The target is a metallothionein, a small cysteine-rich protein of a kind known for binding metals. Its site combines an N-terminal strand-loop-strand segment with loops and a short helix further along the chain, and the binder is an antibody Fv.

Target sequence: MAATIQLNSVITCPNCGFQKEEEMPTNACQYFYECEACKTTLKPLAGDCCVFCSYGTVKCPPIQQGSSCCG

Starting binder: VH: QVQLQQSGAEVKKPGESLKISCKGSGYDFTKSNIGWVRQMPGKGLEWMGIIILKVDLTRYSPSFQGQVTISADKSISTAYMQWSSLKASDTAMYYCARQTYYIDIDDDDDDEEDIFIWGQGTMVTVSS VL: DIQMTQSPSTLSASVGDRVTITCRASQSVNRFLAWYQQKPGKAPKLLIYQASSLASGVPSRFSGSESGTEFTLTISSLQPDDFATYYCQQYILYPYTFGQGTKLEIK

Predicted complex (target, then binder):
Amino acid sequence: MAATIQLNSVITCPNCGFQKEEEMPTNACQYFYECEACKTTLKPLAGDCCVFCSYGTVKCPPIQQGSSCCG
Amino acid sequence: QVQLQQSGAEVKKPGESLKISCKGSGYDFTKSNIGWVRQMPGKGLEWMGIIILKVDLTRYSPSFQGQVTISADKSISTAYMQWSSLKASDTAMYYCARQTYYIDIDDDDDDEEDIFIWGQGTMVTVSS
Amino acid sequence: DIQMTQSPSTLSASVGDRVTITCRASQSVNRFLAWYQQKPGKAPKLLIYQASSLASGVPSRFSGSESGTEFTLTISSLQPDDFATYYCQQYILYPYTFGQGTKLEIK
């Protein structure tokens, strides 16, 4: 069975460690994300263009499809 | 120098309470979280839970939820694990460890080996 | 929960051998995989973090690699100090989980 694009990712806040499952945008790389526990605004690590690629269990949908980030 | 110093070995009887400690030094105690790991005699490592120090939240492995209490006193840089009523099956080595979900290789404050520093362990023996 | 399946459980080898130890994750761990060495009576020691990054002070004969959900620890030329038990651990999703361990014994 061929895998479809995964829309759900569990993101871990690098500032505090709180985890939350999120439904990711299908057609965009999400750059900013606010941790609901510590209220820190997250940005991707250098070389990544979305928070889910940096801190999530699943890469963002554009990257899963072979597209460039931030495009 | 980053260190985690654990309290000494314990010999207890079933039904007794126990609180063991893990004191961090050489770093900002709330910068990293403290996880706890059990190792039963001759067995592998089992992750028990973590305290998320910046927001005072705990997360437990399902196998340990309701069995132990993880807590901390940030004013003295110390994390705790506590049993209200020990069982013989609680006999094990208990480790605390700094646990981070993320390592930034460009972070000037951290040595990479310091990210997963372990305490020396506390042996708990519960026997009738 | 993410299961980590480690193999082999026991490995016999001689000084100078190249050895490999494998962990398979039940789902993606996005490189958040660590390898530890543990000697009897001692706390585990970090060898590898982020699947392939060598921890400070760890000899370069140790290396880690990732292919999908499969991770390997390799010791390129086994030394006497390397006889120990090795564990993988995923640290992406609570509860963090360990492989069951691989005891590396002298042949």

All structures and binding outcomes here are computational estimates, and none has been measured. Numbering is sequential along each chain rather than by an antibody scheme. Binder residues carry VH or VL, and unprefixed residues belong to the target.

At the start, CDR-H2 lies against N15, C16 and F18, while CDR-H3 reaches P14, L45 and Y55. CDR-L3 hydrogen-bonds to T12, G17 and Q19, and CDR-L1 meets D48, C53 and G56. Each candidate is made from, and compared with, the best design so far, which I call the template.

The complex formed with the first candidate, VH K54R/VL R31V, is predicted to be looser than with the template. VH K54 normally hydrogen-bonds to N15, and VL R31 makes a salt bridge with D48, albeit near the like-charged K59. Valine cannot keep that bridge, which may matter, but the candidate has no reliable pose and neither swap is isolated.

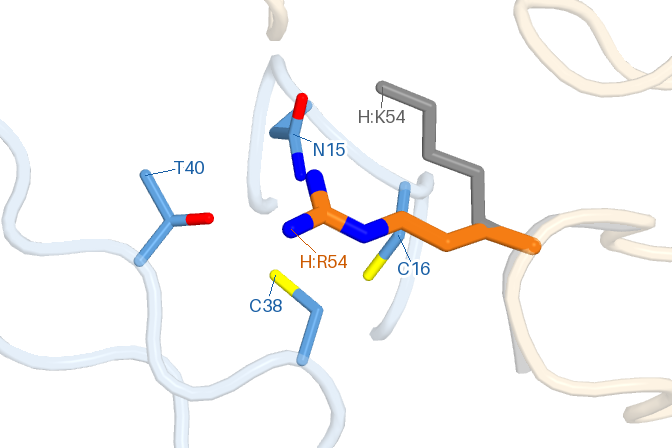
VH K54R overlaid on the template's pose near N15, C16, C38 and T40, with the old side chain gray, the new one orange and target residues blue. These views use one predicted model apiece and draw its polar contacts as dashes; a bond that most other predictions lack is treated as absent in the text.

Following VH L57M/D106R, the binder is expected to hold the target more tightly. The longer, flexible methionine keeps leucine's contact with F18 and also reaches A37. VH 106 makes no lasting contact as either residue, although the swap reduces the negative charge of a very acidic loop. Either could contribute, and both go into the template.

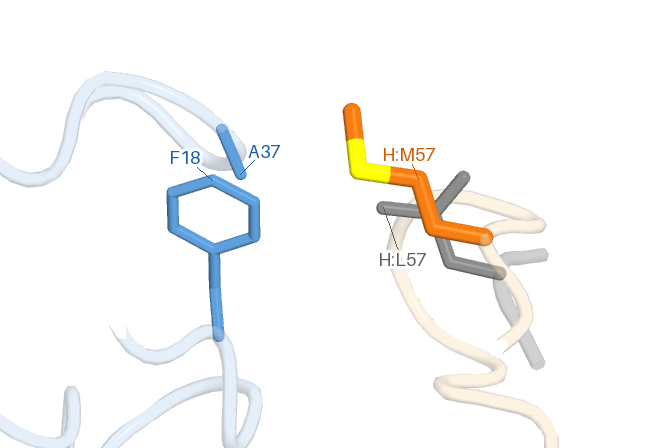
VH L57M beside F18 and A37.

With VH K54R/Y102I, the target is predicted to be bound less well than by the template. Arginine still lies against N15 and C16, with its hydrogen bond now going to the N15 backbone. Isoleucine only grazes P14, where tyrosine rested. Aromatic rings pack well against proline, so losing the ring is a plausible cost, though arginine may share the blame.

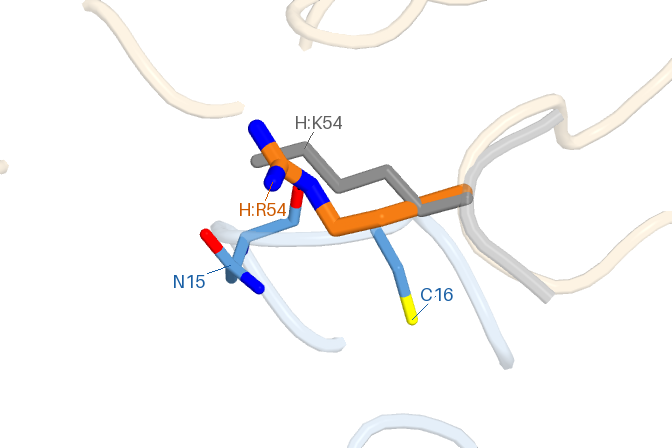
VH K54R beside N15 and C16.

The next change is VL L93E/Y94F, and its modelled effect is a much looser hold. In the template, VL L93 covers V10 and T57, while VL Y94 lies on Q19 and hydrogen-bonds to the G17 backbone. The swaps put a charge by a hydrophobic contact and remove the tyrosine hydroxyl. Both could hurt, but the new pose is too uncertain to show how.

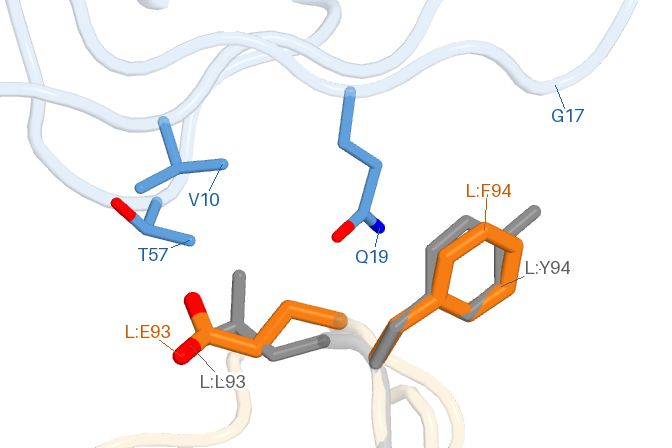
VL L93E/Y94F overlaid on the template's pose, with V10, G17, Q19 and T57.

Relative to the template, VH I52L is predicted to favor complex formation. The side chain's contact moves from C16 to G17, and VH V55 replaces VH K54 against C16. VL S28 and VL N30 also gain hydrogen bonds to the backbones of T57 and C53, respectively. Moving the side-chain branch outward may let the whole Fv settle better. This swap is carried forward.

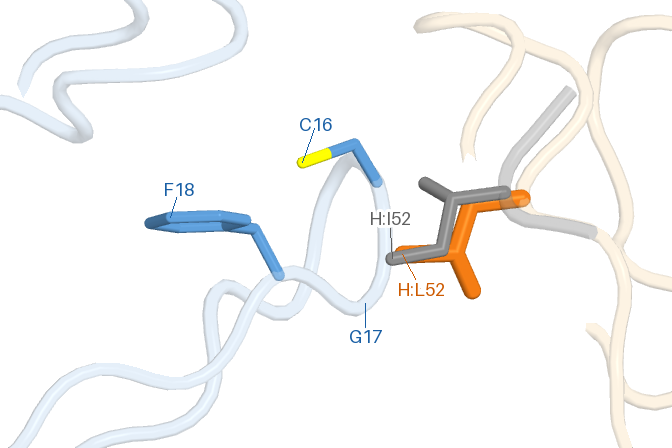
VH I52L with C16, G17 and F18.

VH Y102F leaves computed binding about level with the template. Tyrosine touches L45 in this template, whereas phenylalanine lies against P14 and Y55, and VH Y101 loses its own P14 contact. It looks like an even trade, suggesting that the hydroxyl is dispensable here. The template keeps tyrosine.

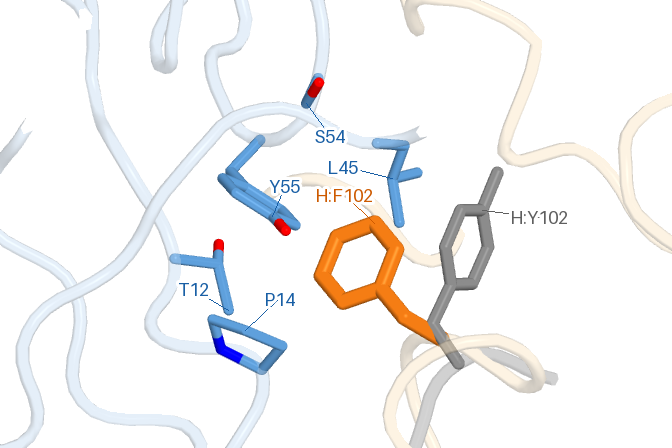
VH Y102F among T12, P14, L45, S54 and Y55.

The complex bearing VH K54S/VL Y94T is predicted to be far looser. Serine gives up lysine's hydrogen bond and packing with N15 and merely brushes C16. Threonine hydrogen-bonds to Q19, as VL Y96 now does, but the ring's packing on Q19 and the bond to G17 are gone. The new polar contacts apparently cannot make up for shortening both side chains.

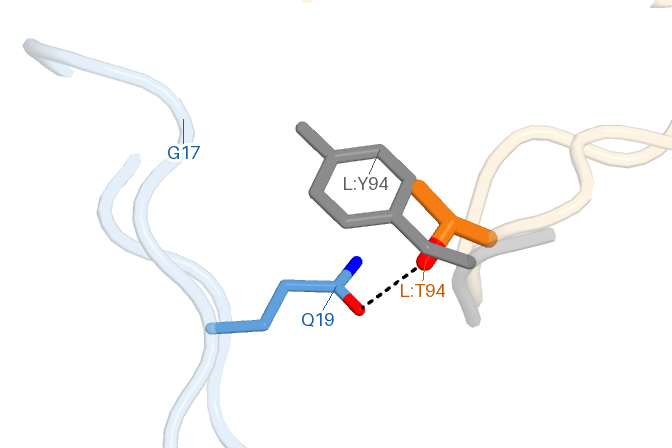
VL Y94T beside G17 and Q19.

Following VL I92W/Y94F, the binder is expected to bind much less tightly. VL I92 rests on T57 while its backbone hydrogen-bonds to T12 and Q19. A bulky indole might disturb that close approach, and phenylalanine again lacks the hydroxyl that reaches G17. No dependable pose emerges, so both explanations remain guesses.

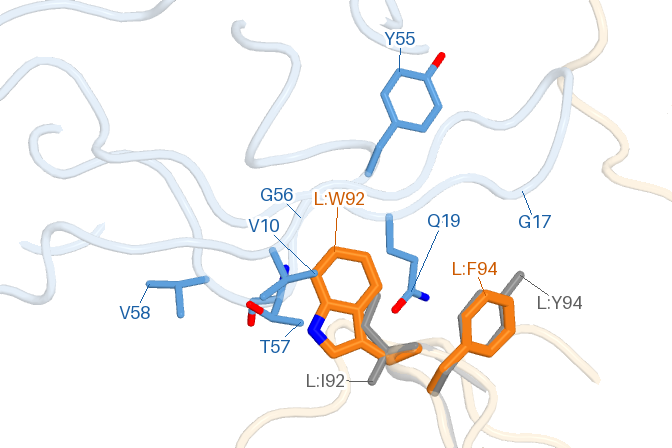
VL I92W/Y94F overlaid on the template's pose, with target residues including G17, Q19, G56 and T57.

With VL Y94K alone, the target is predicted to be bound worse than by the template. Lysine preserves both the bond to the G17 backbone and the main-chain bond to Q19. What disappears is the packing on Q19, along with the bond from VL S28 to T57. This suggests that hydrogen bonding is not enough at VL 94, and that the ring's flat face contributes too.

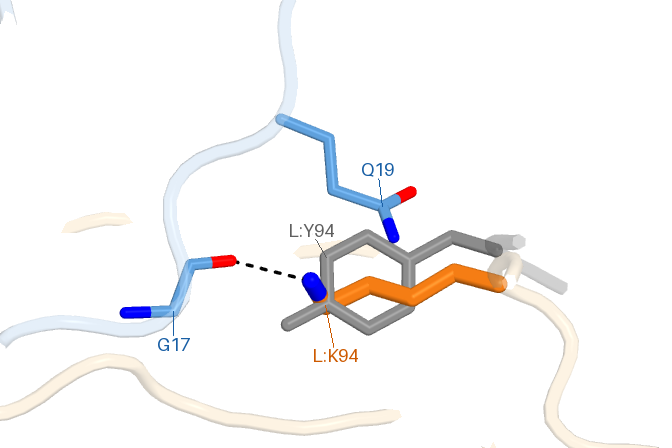
VL Y94K beside G17 and Q19.

For VH R59W/VL N30G, the modelled effect is a far weaker hold. VL N30 uses its amide to bond with K59 and the backbones of C53 and G56, none of which glycine retains. Its neighbors also let go, VL S28 from T57 and VL R31 from D48. VH R59 only skims F18, and tryptophan finds no stable contact, although VH L52 gains one with F18. The loss of the CDR-L1 network seems the likelier cause.

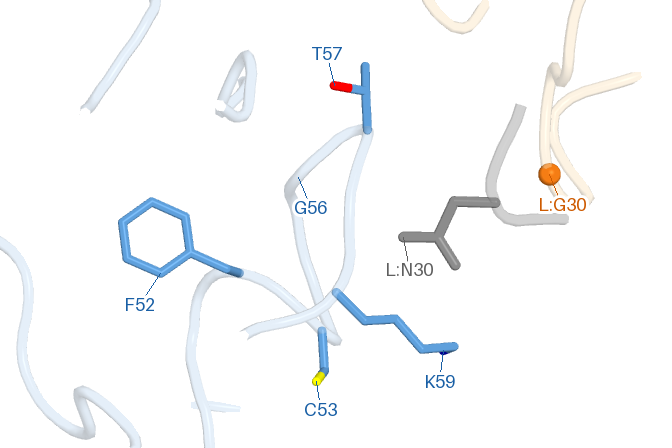
VL N30G with F52, C53, G56, T57 and K59.

Compared with the template, VH L52Y/Y102F is predicted to favor the complex. VH Y52 spans both C16 and G17, and VH F102 leaves tyrosine's L45 contact for T12, P14 and Y55. Around them, VH R59 bonds to the C16 backbone, VH V55 meets N15 and VH I105 meets A46, while VH N33 and VH K54 lose their bonds to C16 and N15.

Since VH Y102F alone is about neutral, the gain probably comes from VH Y52, perhaps in cooperation with it. Glycine leaves the target's backbone open, which could suit a broad ring. Both swaps enter the template.

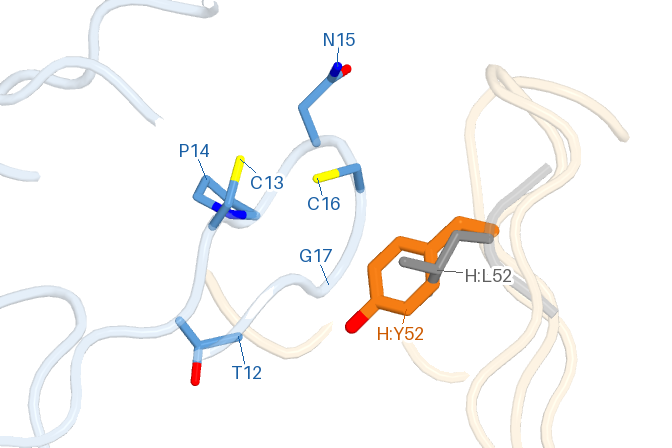
VH L52Y along T12 through G17, with the previous binder overlaid on the new pose.

VH I103H/VL L93W sends computed binding sharply down. Histidine makes only glancing contacts with K43, L45 and Y55, much as isoleucine does with L45. Tryptophan keeps V10 and adds T57, but neighboring VL Y94 loses its bond to G17, and VH V55 and VH I105 come off N15 and A46. The indole may gain its local contact by displacing the rest, though histidine cannot be cleared.

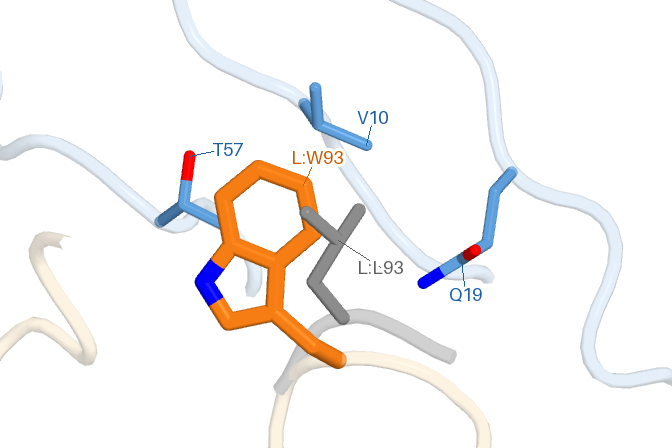
VL L93W with V10, Q19 and T57.

The complex carrying VH D104F/VL I92T is expected to be looser than the template's. Threonine retains the main-chain bonds to T12 and Q19 and the contact with T57, but no longer covers G56. Phenylalanine touches L45 less than aspartate does, despite being hydrophobic. VH R106, which in this template bonds to the P44 backbone and rests on A46, loses both contacts. Either chain could account for the drop.

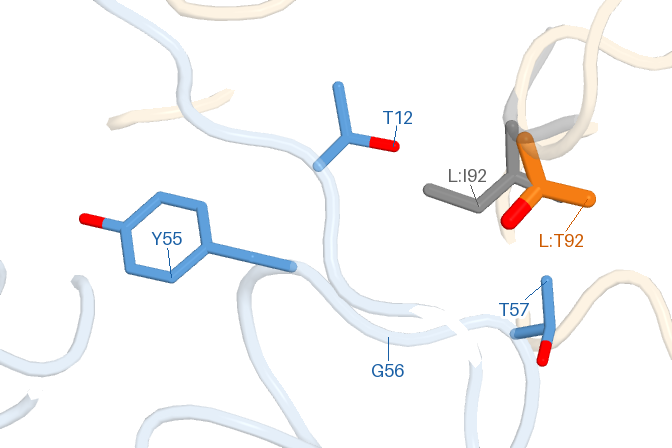
VL I92T with T12, Y55, G56 and T57.

Following VH Y52L/R106Q, the binder is predicted to grip less tightly. Leucine keeps G17 but gives up C16, and glutamine holds neither P44 nor A46. The pose shifts, restoring the earlier bonds of VH N33 and VH K54 while undoing the newer contacts of VH V55, VH R59 and VH I105. This fits a useful role for the ring, the long arginine or both.

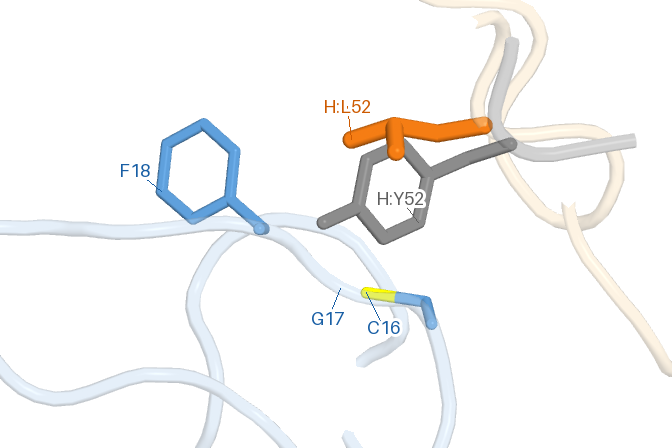
VH Y52L near C16, G17 and F18, with the template overlaid on the new pose.

With VL R31G/L93T, the target is expected to be bound far worse. Glycine removes the salt bridge to D48 and a hydrogen bond to the C53 backbone. Threonine exchanges hydrophobic contact with V10 for hydrogen bonds to T12 and Q19. The binder moves, picking up contacts elsewhere but pulling VH F102 off T12 and P14. The original pair probably helps to set the Fv's orientation.

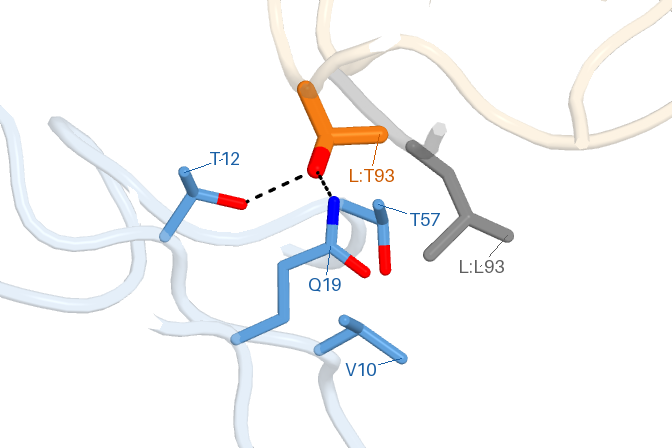
VL L93T with V10, T12, Q19 and T57.

The change VH I103L/VL N30K gives a much looser modelled hold. In this template, VL N30 bonds to the backbones of F52, C53, G56 and T57, as well as to K59. Lysine manages only a faint contact with V58, and as the pose shifts, VL S28, VL R31 and VH I105 lose their links to T57, D48 and A46. VH 103 loses just a marginal touch on L45, so I suspect that lysine is too long for a spot suited to a compact amide.

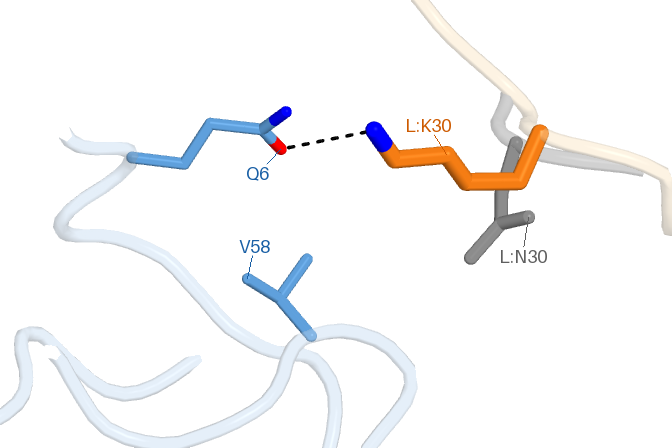
VL N30K with Q6 and V58, with the template overlaid on the new pose.

Relative to the template, VH I105L is predicted to leave complex formation about unchanged. Isoleucine sits against A46, whereas leucine hardly reaches it. This small contact seems to tolerate either isomer, and the swap is not kept.

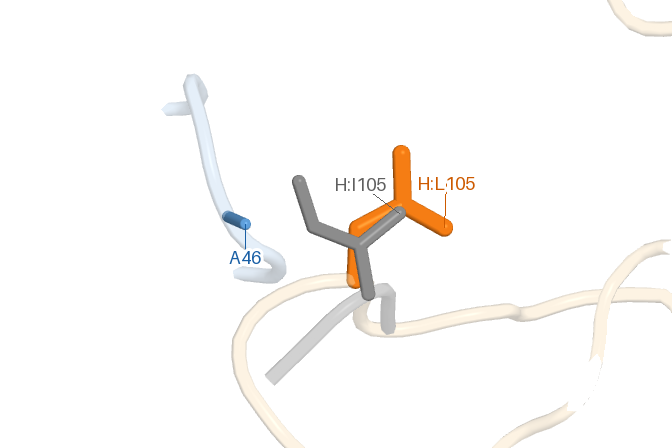
VH I105L beside A46.

The best design overall is therefore the template that emerges from VH L52Y/Y102F. It differs from the start by VH I52Y/L57M/Y102F/D106R, with VL untouched. It is predicted to bind far better than the starting Fv, and its interface is modelled with confidence.

Final binder: VH: QVQLQQSGAEVKKPGESLKISCKGSGYDFTKSNIGWVRQMPGKGLEWMGIIYLKVDMTRYSPSFQGQVTISADKSISTAYMQWSSLKASDTAMYYCARQTYFIDIRDDDDDEEDIFIWGQGTMVTVSS VL: DIQMTQSPSTLSASVGDRVTITCRASQSVNRFLAWYQQKPGKAPKLLIYQASSLASGVPSRFSGSESGTEFTLTISSLQPDDFATYYCQQYILYPYTFGQGTKLEIK

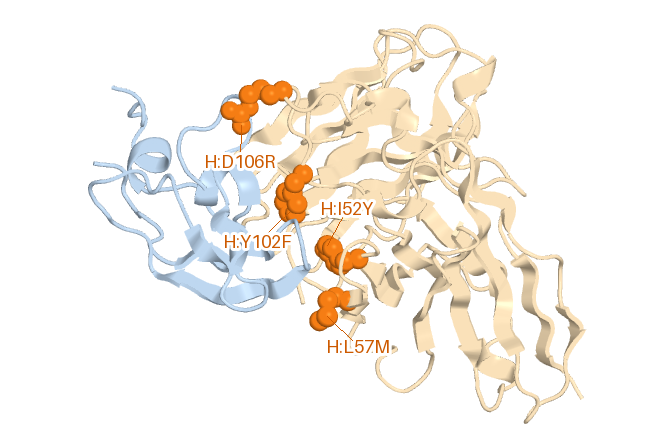
The whole final complex, with the target pale blue, the binder pale orange and side chains that differ from the start as orange spheres.

So what does this target want? On the light chain, the predictions favor a compact amide at VL 30 for the backbone around F52 to T57, supported by VL S28, and an arginine at VL 31 for D48. They favor medium aliphatic side chains at VL 92 and VL 93, against G56, T57 and V10. At VL 94 they favor tyrosine, which both covers Q19 and bonds to G17. Only VL 94 is tested alone, so the other preferences are inferred from paired swaps and contacts.

On the heavy chain, the predictions favor aromatic rings on the T12 to G17 segment: tyrosine at VH 52 over C16 and G17, and phenylalanine or tyrosine at VH 102 near P14. VH V55 and VH R59 support that grip, while VH D104, an aliphatic residue at VH 105 and VH R106 follow P44 to A46. VH M57 arrives in a favorable pair but is not among the final contacts, so its own value is uncertain.

The predictions argue against glycine or lysine at VL 30, small side chains at VL 31, and tryptophan or polar replacements at VL 92 and VL 93. They also caution against judging a swap by its own contacts, since an added hydrogen bond or a larger hydrophobic surface can come with losses elsewhere in the interface.